An arginine set in a helix, just ahead of a proline, is the most distinctive residue of this site on a heavy-metal resistance protein from Flavobacteriaceae. The binder is a nanobody. All structures and binding effects are predictions from modelled interfaces, not measurements.

Target sequence: MKNILAVLVLFISFSAMGQDTHLQISSDEMQEKAKTITDKYVDALGLRAKQELLFRKKVEEYLIREQEIKENNEGEDMLNKMVALRQNEAAEMGDILTRIQLEKYKEIRPDIQPLARIKQ

Starting nanobody: QVQLQESGGGLVQPGGSLRLSCIASGRTDSTYIIGWFRQVPGKERTFVSGINLNDDITYYVNSVKGRFTISRDRAKNTVYLQMNSLKPEDTAVYYCAAARGDWLFGYWGQGTQVTVSS

This is the structural model for those sequences.
């Protein structure tokens, strides 16, 4: 019983630290890139201050995931993961944006955040 | 905004060939990539091949390179997937899909069945 309780306490601590650490450890480069990208959306979507913050953090999260895919994958695996990543980002923006904002986001994202040519 | 209609699926022997067609209609001037995906029952759709409509650059996953050829006819607004040297593992429903420069595939056809079996 004592060992199980100690494991649960450590698990809870790691989960909380892991979530906060993931967001807090993001590189200054990715934070600045996310801000630059988000600034291009603010007026077009009519982002309120809270939405702008959440949107920017979501952009930063996906920039980090994109870099990890590019660094750790190649060929067919990279192509499939990159396609899935772009679909997932758009879906998760639905938690931040209204339906009308989300439709506009999807309309303008190809111009603001084109996917670089995927080499084979 | 864009509608996609596939055709050309069927039953074929291993080693045989099929040509799939994807006719695009509606507002196609904003479409950047036409892609083919395939889906085996119980699994997610996976990308197979694509063509960039601005520069005709083509994309293939490794499992189909050298066997499949994607092309298009600008006058007919049609994209083709020529499938040669077909294998049982190519059996799937094949979907045509359209995306813009962010590779978000938001427009899908209804699918066409390809079955490779003796």
């Amino acid at each position: 019983m004592k060992n199980i309780l100690a494991v649960l306490v450590l698990f809870i601590s790691f989960s909380a630290m892991g979530q906060d650490t993931h967001l807090q450890i993001s590189s200054d480069e990715m934070q600045e890139k996310a801000k630059t990208i988000t600034d291009k959306y603010v007026d077009a979507l009519g982002l309120r201050a809270k939405q702008e913050l959440l949107f920017r953090k979501k952009v930063e999260e996906y920039l980090i995931r994109e870099q990890e895919i590019k660094e750790n994958n190649e060929g067919e695996d990279m192509l499939n993961k990159m396609v899935a990543l772009r679909q997932n980002e758009a879906a998760e923006m639905g938690d931040i944006l209204t339906r009308i904002q989300l439709e506009k986001y999807k309309e303008i994202r190809p111009d603001i955040q084109p996917l670089a040519r995927i080499k084979q | 905004q864009v509608q996609l209609q596939e055709s050309g699926g069927g039953l074929v022997q291993p080693g045989g060939s099929l040509r799939l067609s994807c006719i695009a209609s509606g507002r196609t001037d904003s479409t950047y990539i036409i892609g083919w995906f395939r889906q085996v029952p119980g699994k997610e759709r996976t990308f197979v091949s694509g063509i960039n409509l601005n520069d005709d650059i083509t994309y293939y996953v490794n499992s189909v390179k050298g066997r499949f050829t994607i092309s298009r006819d600008r006058a007919k607004n049609t994209v083709y997937l020529q499938m040669n040297s077909l294998k049982p593992e190519d059996t799937a429903v094949y979907y045509c899909a359209a995306a813009r420069g962010d590779w978000l595939f938001g427009y899908w056809g209804q699918g066409t069945q390809v079955t490779v079996s003796s």

Numbering runs sequentially along each chain, without an antibody scheme, and residues belong to the binder unless marked as the target's. Initially, Asp102 in CDR3 forms a salt bridge with that arginine, target Arg109, while Trp103 rests against target Val83, Leu115 and Ile118.

## Variant 1

The substitutions p.Asn52Arg (CDR2) and p.Gly106Leu (CDR3) replace residues without stable target contacts. In this mutant, predicted binding is diminished. No reliable pose emerges, and the contacts do not explain the loss.

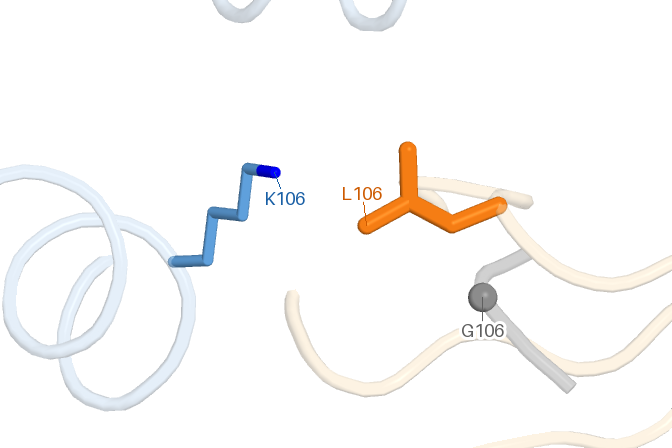
Close-up of p.Gly106Leu with target Lys106, showing the old residue in gray, the new in orange and the target in blue. Dashes in these pictures mark polar contacts in a single prediction; the description keeps to bonds found in a majority of the models.

## Variant 2

In CDR3, p.Gly101Tyr alters a residue whose backbone hydrogen-bonds to target Leu115, and p.Leu104Gly removes a side chain lying against target Gln87, Ala90 and Lys106. If both are made, the binder is expected to bind worse. Its placement is uncertain; crowding at 101 or lost packing at 104 could be responsible.

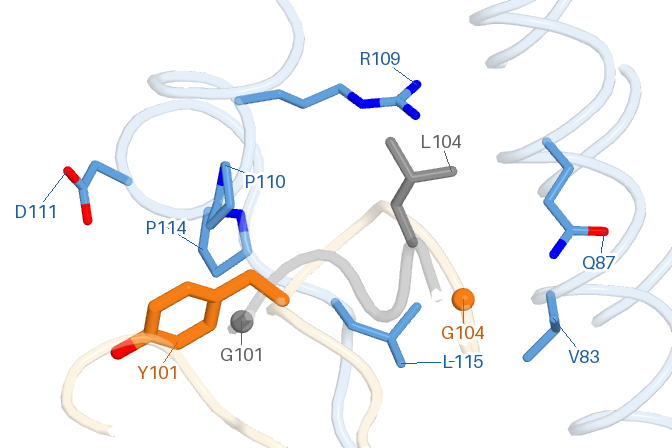
The substitutions p.Gly101Tyr and p.Leu104Gly with target Gln87, Pro110 and Leu115.

## Variant 3

This variant combines p.Arg100Tyr and p.Asp102Glu in CDR3. Arg100 hydrogen-bonds to the backbone of target Lys106 and Glu107, while Asp102 pairs with target Arg109. The predicted consequence for complex formation is a loss. No dependable pose results, perhaps because tyrosine cannot reproduce arginine's hydrogen bonds or glutamate reaches too far.

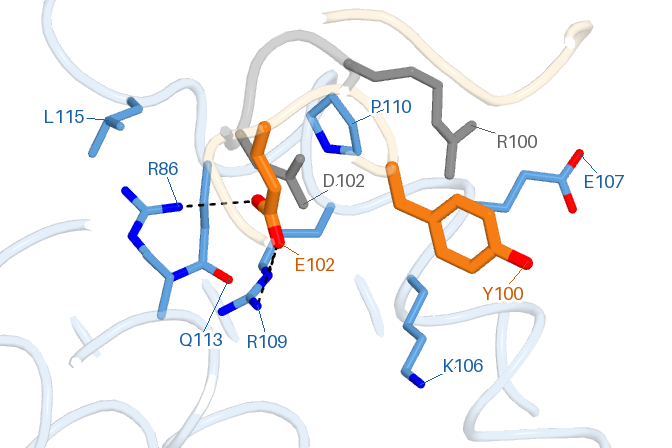
The substitutions p.Arg100Tyr and p.Asp102Glu with target Lys106, Glu107 and Arg109.

## Variant 4

Still on the starting design, p.Gly101Lys and p.Leu104Asp replace the glycine bonded to target Leu115 and the leucine touching target Gln87, Ala90 and Lys106. The binder is predicted to hold the target more tightly than the running best does, and both are carried forward.

The pose shifts, and Tyr60 loses its hydrogen bond to target Gln120. Lys101 forms a salt bridge with target Asp111, Asp104 bridges to target Arg86 and Arg109, and both touch target Pro110. Matching these target charges probably accounts for the gain.

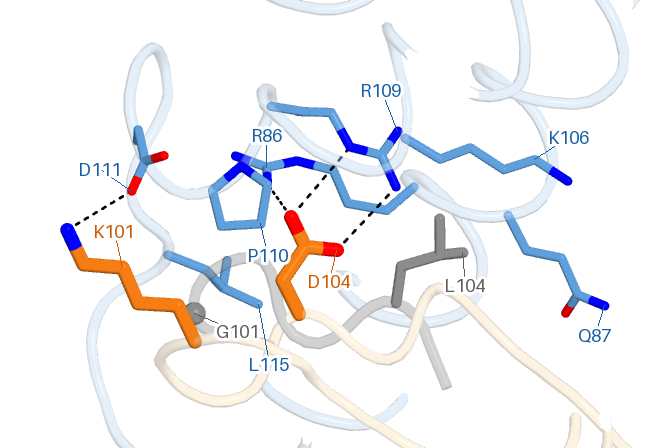
The substitutions p.Gly101Lys and p.Leu104Asp with target Arg86, Arg109 and Asp111.

## Variant 5

The reversion p.Asp104Leu removes the carboxylate paired with target Arg86 and Arg109. Predicted binding deteriorates sharply, and the model finds no convincing pose. This isolated change suggests that the arginines need an acidic partner at 104.

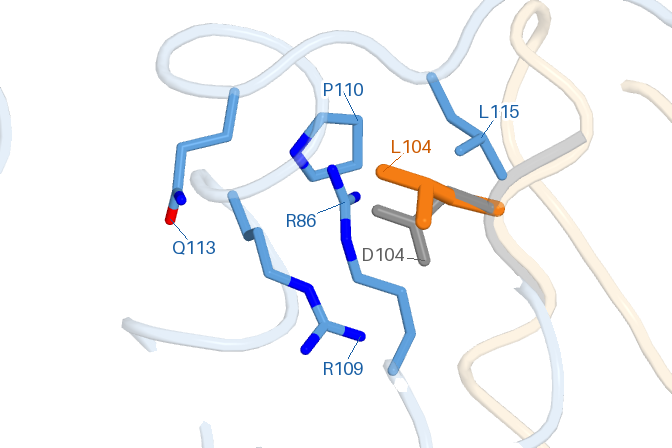
Overlay of p.Asp104Leu on the earlier pose, with target Arg86 and Arg109.

## Variant 6

Here p.Arg100His and p.Lys101Gly replace residues salt-bridged to target Asp111; Arg100 also bonds to the backbone of target Glu107. Computed association is strongly disfavored relative to the running best. The pose is unresolved, plausibly because neither glycine nor a mostly neutral histidine complements the target's aspartate.

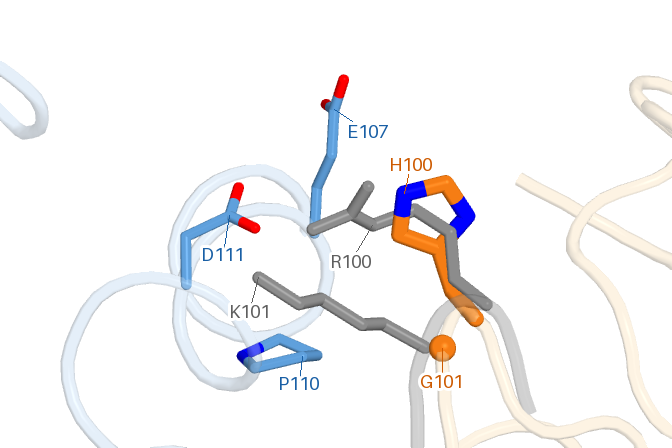
Overlay of p.Arg100His and p.Lys101Gly on the earlier pose, with target Glu107 and Asp111.

## Variant 7

The substitution p.Arg100Lys alters the partner of target Glu107 and Asp111, while p.Tyr107Glu replaces a CDR3 residue grazing target Lys106 and Glu107. The mutant's predicted binding is greatly diminished, with no trustworthy pose. Lysine may lack the necessary hydrogen-bond geometry, or the new glutamate may repel target Glu107.

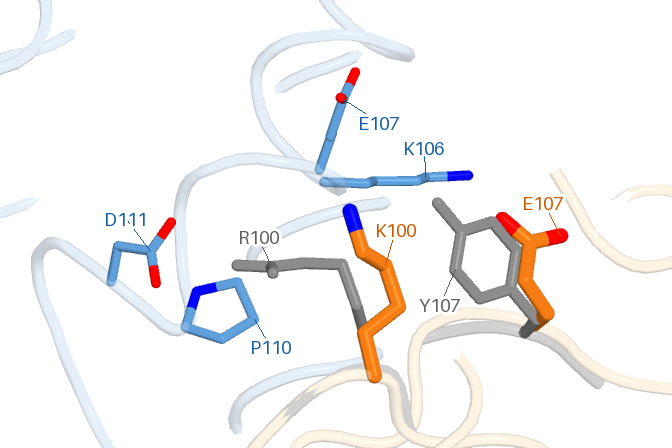
The substitutions p.Arg100Lys and p.Tyr107Glu with target Lys106, Glu107 and Asp111.

## Variant 8

The pair p.Asn52Arg and p.Gly106Leu returns, now on variant 4, where Asn52 has no stable contact and Gly106 brushes target Lys106. If both are made here, the binder is expected to bind better, and this becomes the running best.

Leu106 lies against target Lys106 and Arg109, whose long aliphatic stems suit a hydrophobic neighbor, while Arg52 finds no lasting partner. Phe105 gains contact with target Val83, and Asp104 leaves target Pro110. The leucine is not tested alone, but the contrast with variant 1 suggests that the shifted pose gives it a useful surface.

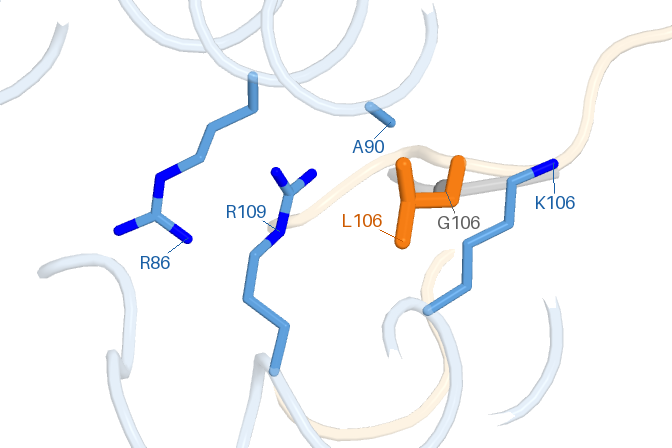
Close-up of p.Gly106Leu with target Ala90, Lys106 and Arg109.

## Variant 9

With p.Asp104Tyr, an aromatic ring replaces the acid bridging target Arg86 and Arg109. The predicted consequence is a large loss of binding. The binder cannot be placed reliably, probably because tyrosine adds bulk and removes the complementary charge.

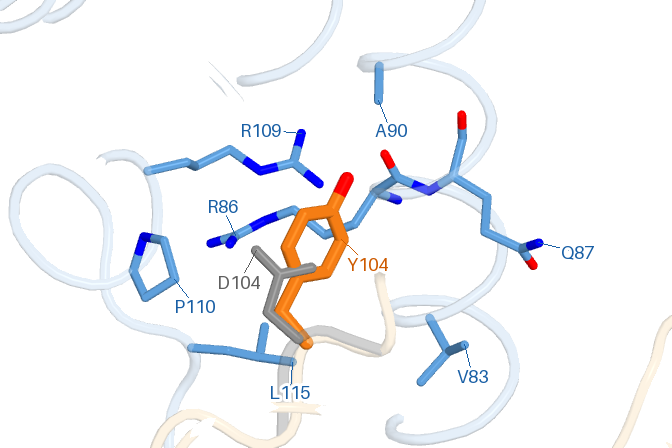
Overlay of p.Asp104Tyr on the earlier pose, with target Arg86 and Arg109.

## Variant 10

The reversion p.Asp104Leu again removes the partner of target Arg86 and Arg109, this time from variant 8. The modelled binder holds the target far more loosely than the running best does. No settled pose appears, suggesting that packing at 106 cannot replace the salt bridges.

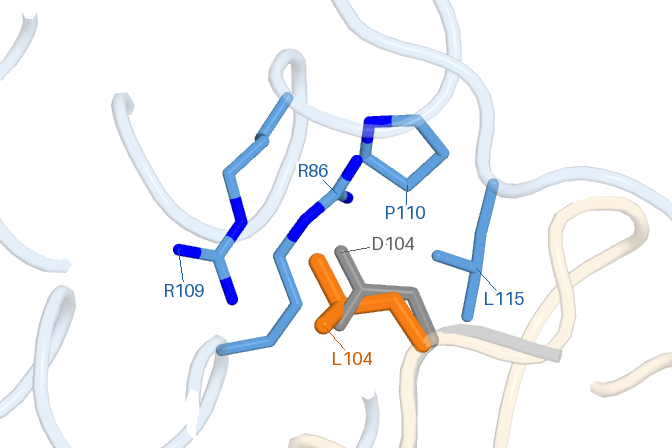
Overlay of p.Asp104Leu on the earlier pose, with target Arg86, Arg109 and Leu115.

## Variant 11

In CDR1, p.Thr31Ser trims a methyl group from a residue without persistent target contact. Predicted binding improves, and the substitution is kept. Ser31 also has no steady partner, while contact with target Pro110 passes from Lys101 to Asp102. The effect may be indirect, as the contacts offer no clear explanation.

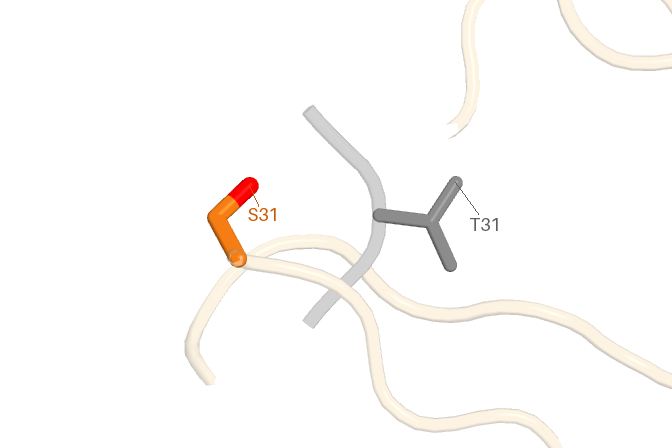
Close-up of p.Thr31Ser, with the old binder laid onto the new pose and no target residue near enough to draw.

## Variant 12

This variant joins p.Phe105Tyr and p.Tyr107Arg in CDR3. Phe105 rests on target Val83, and Tyr107 skims target Glu103 and Lys106. Computed association is strongly disfavored relative to the running best, and the pose is undetermined. A hydroxyl may suit the nonpolar valine poorly, or arginine may repel target Lys106.

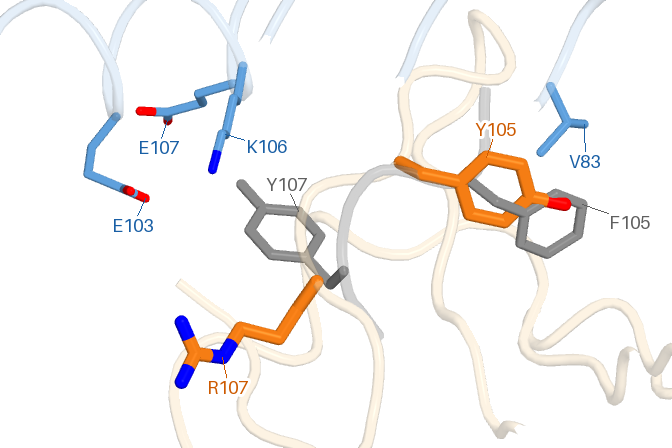
Overlay of p.Phe105Tyr and p.Tyr107Arg on the earlier pose, with target Val83, Glu103 and Lys106.

## Variant 13

Next come p.Arg100Ser and p.Asp102Tyr. Arg100 engages target Glu107 and Asp111, while Asp102 touches target Pro110 and hydrogen-bonds to the backbone of target Leu115. The mutant's predicted binding is greatly diminished.

Ser100 only grazes target Pro110, Tyr102 leans on target Pro114, and Lys101 regains target Pro110, while Asp104 loses packing against target Arg86. The new contacts apparently fail to offset the lost polar bonds.

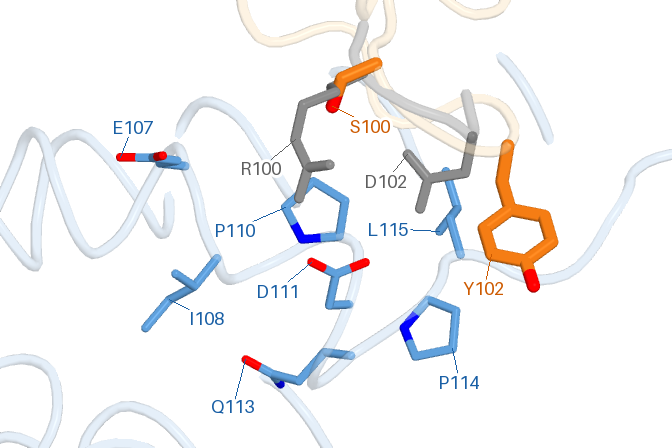
The substitutions p.Arg100Ser and p.Asp102Tyr with target Pro110, Asp111 and Pro114.

## Variant 14

Here p.Arg52Leu changes a CDR2 residue without a stable partner, and p.Phe105Tyr modifies the ring on target Val83. If both are made, the binder is expected to bind far worse. No credible pose forms. Tyr105 is shared with variant 12, which casts suspicion on its hydroxyl without isolating it.

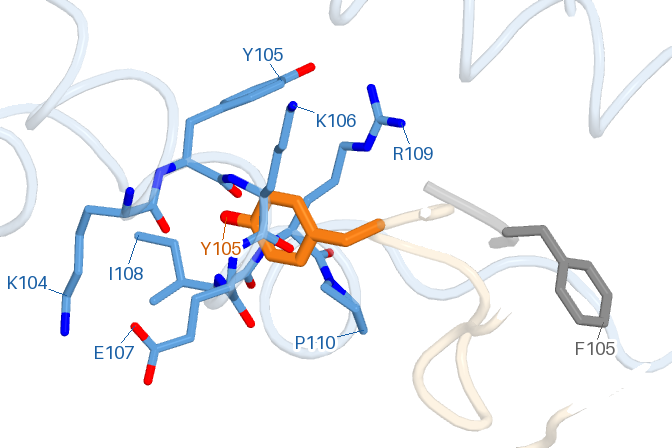
Overlay of p.Phe105Tyr on the earlier pose, with target Lys104 through Pro110.

## Variant 15

The substitutions p.Arg100Ile and p.Asp102Tyr replace the arginine engaging target Glu107 and Asp111 and the aspartate contacting target Pro110 and Leu115. The predicted consequence for complex formation is a large loss.

Ile100 makes no lasting contact, Tyr102 meets target Pro114, and Asp104 again loses packing against target Arg86. As in variant 13, missing polar bonds are the likely cause.

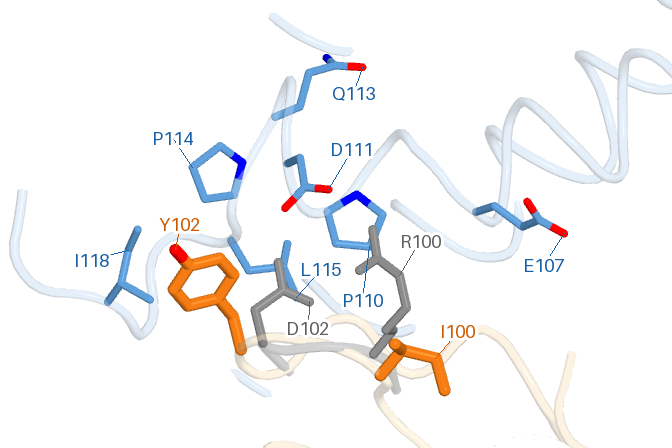
The substitutions p.Arg100Ile and p.Asp102Tyr with target Glu107, Asp111 and Pro114.

## Variant 16

With p.Arg100Tyr and p.Asp104Glu, the partner of target Glu107 and Asp111 turns aromatic, and the acid contacting target Arg86, Arg109 and Leu115 lengthens. The binder is predicted to hold on far more loosely than the running best does. Its position is unclear; either the lost positive charge or the acid's extra reach may be responsible.

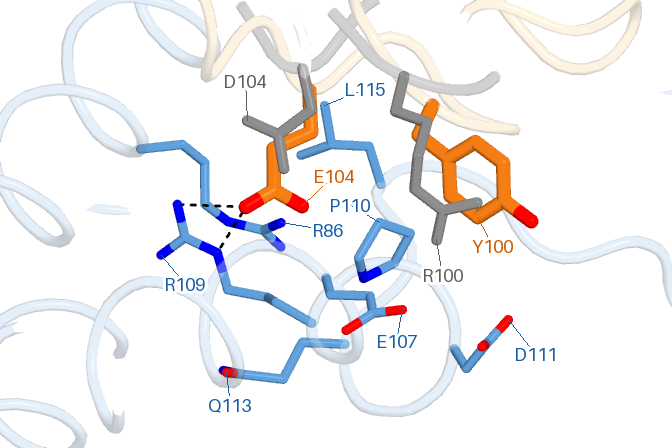
The substitutions p.Arg100Tyr and p.Asp104Glu with target Arg86, Arg109 and Asp111.

## Variant 17

In CDR1, p.Thr28Ile changes a residue without steady target contact, while p.Leu106Trp enlarges the side chain against target Lys106 and Arg109. Predicted binding improves, and both are carried forward.

Trp106 keeps those neighbors and adds target Ala90 and Tyr105, whereas Ile28 stays unengaged. Tyr59 and the Tyr60 backbone pick up target Arg117, and Arg100 trades its salt bridge with target Asp111 for packing against target Glu107. Broader coverage by the indole is a plausible reason, although the substitutions are not separated.

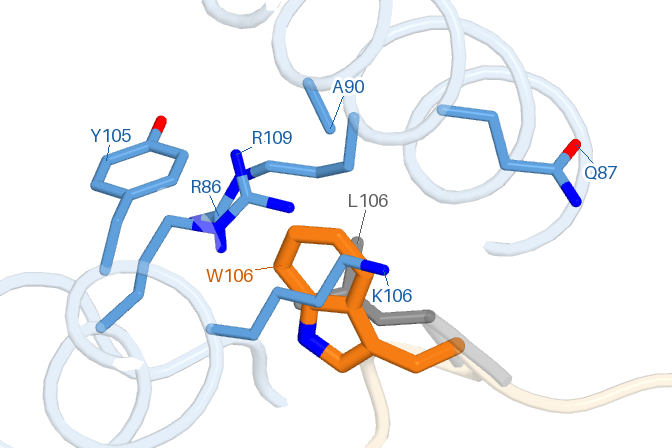
Close-up of p.Leu106Trp with target Ala90, Tyr105, Lys106 and Arg109.

## Variant 18

In CDR2, p.Tyr59Ile removes the ring lying against target Arg117. Computed association is strongly disfavored relative to the running best.

Ile59 touches target Gln120 instead, and Tyr60 loses its backbone hydrogen bond to target Arg117. Arg100 regains target Asp111 but loses packing against target Glu107, and Asp102 leaves target Pro110. A flat ring probably supports the target arginine better than a branched side chain does.

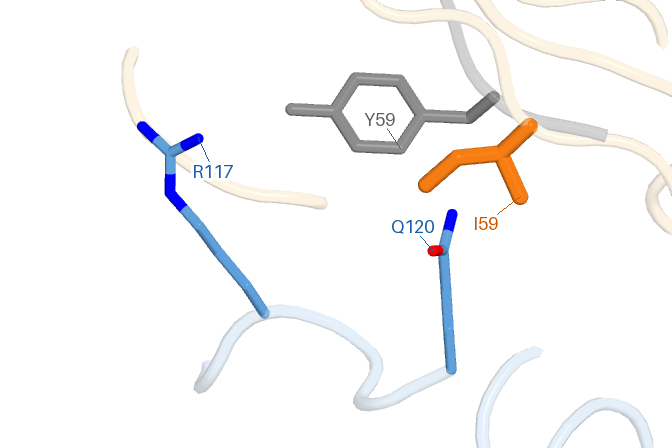
Close-up of p.Tyr59Ile with target Arg117 and Gln120.

## The best design

Variant 17 is the best overall, with far better predicted binding than the start. It carries p.Thr28Ile, p.Thr31Ser, p.Asn52Arg, p.Gly101Lys, p.Leu104Asp and p.Gly106Trp, and its interface is modelled with confidence.

Final sequence: QVQLQESGGGLVQPGGSLRLSCIASGRIDSSYIIGWFRQVPGKERTFVSGIRLNDDITYYVNSVKGRFTISRDRAKNTVYLQMNSLKPEDTAVYYCAAARKDWDFWYWGQGTQVTVSS

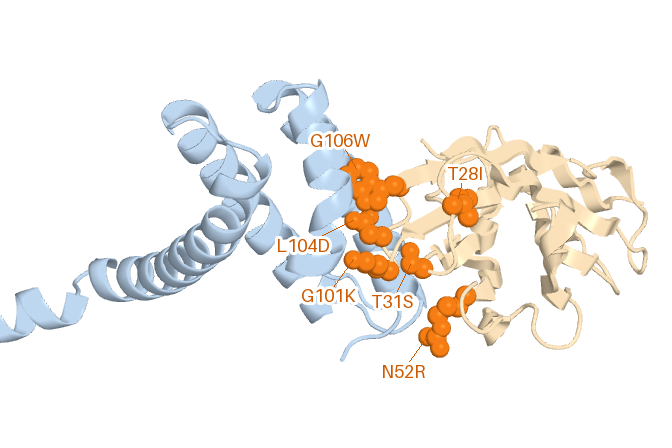
The whole final complex, with the target pale blue, the binder pale orange and side chains that differ from the start as orange spheres.

## What the target favors

The predictions favor a CDR3 that matches the site's charges. The clearest preference is aspartate at 104, facing target Arg86 and Arg109. Lys101 complements target Asp111, while Arg100 and Asp102 hydrogen-bond to the target backbone at Glu107 and Leu115, though the evidence for these residues comes from paired substitutions.

Around these polar contacts, the models favor aromatic side chains: Trp106 across target Ala90, Tyr105, Lys106 and Arg109, Phe105 on target Val83, and Tyr59 against target Arg117. Trp103, never varied, covers target Leu79 and Leu115 to Arg117. The framework adds Phe47 on target Leu79, Trp108 on target Val83 and Gln87, and a salt bridge from Glu44 to target Lys81.

In this pose, the predictions argue directly against leucine or tyrosine at 104 and isoleucine at 59. Less directly, they disfavor replacing Arg100 or Asp102, adding a hydroxyl at 105, or placing a charge at 107.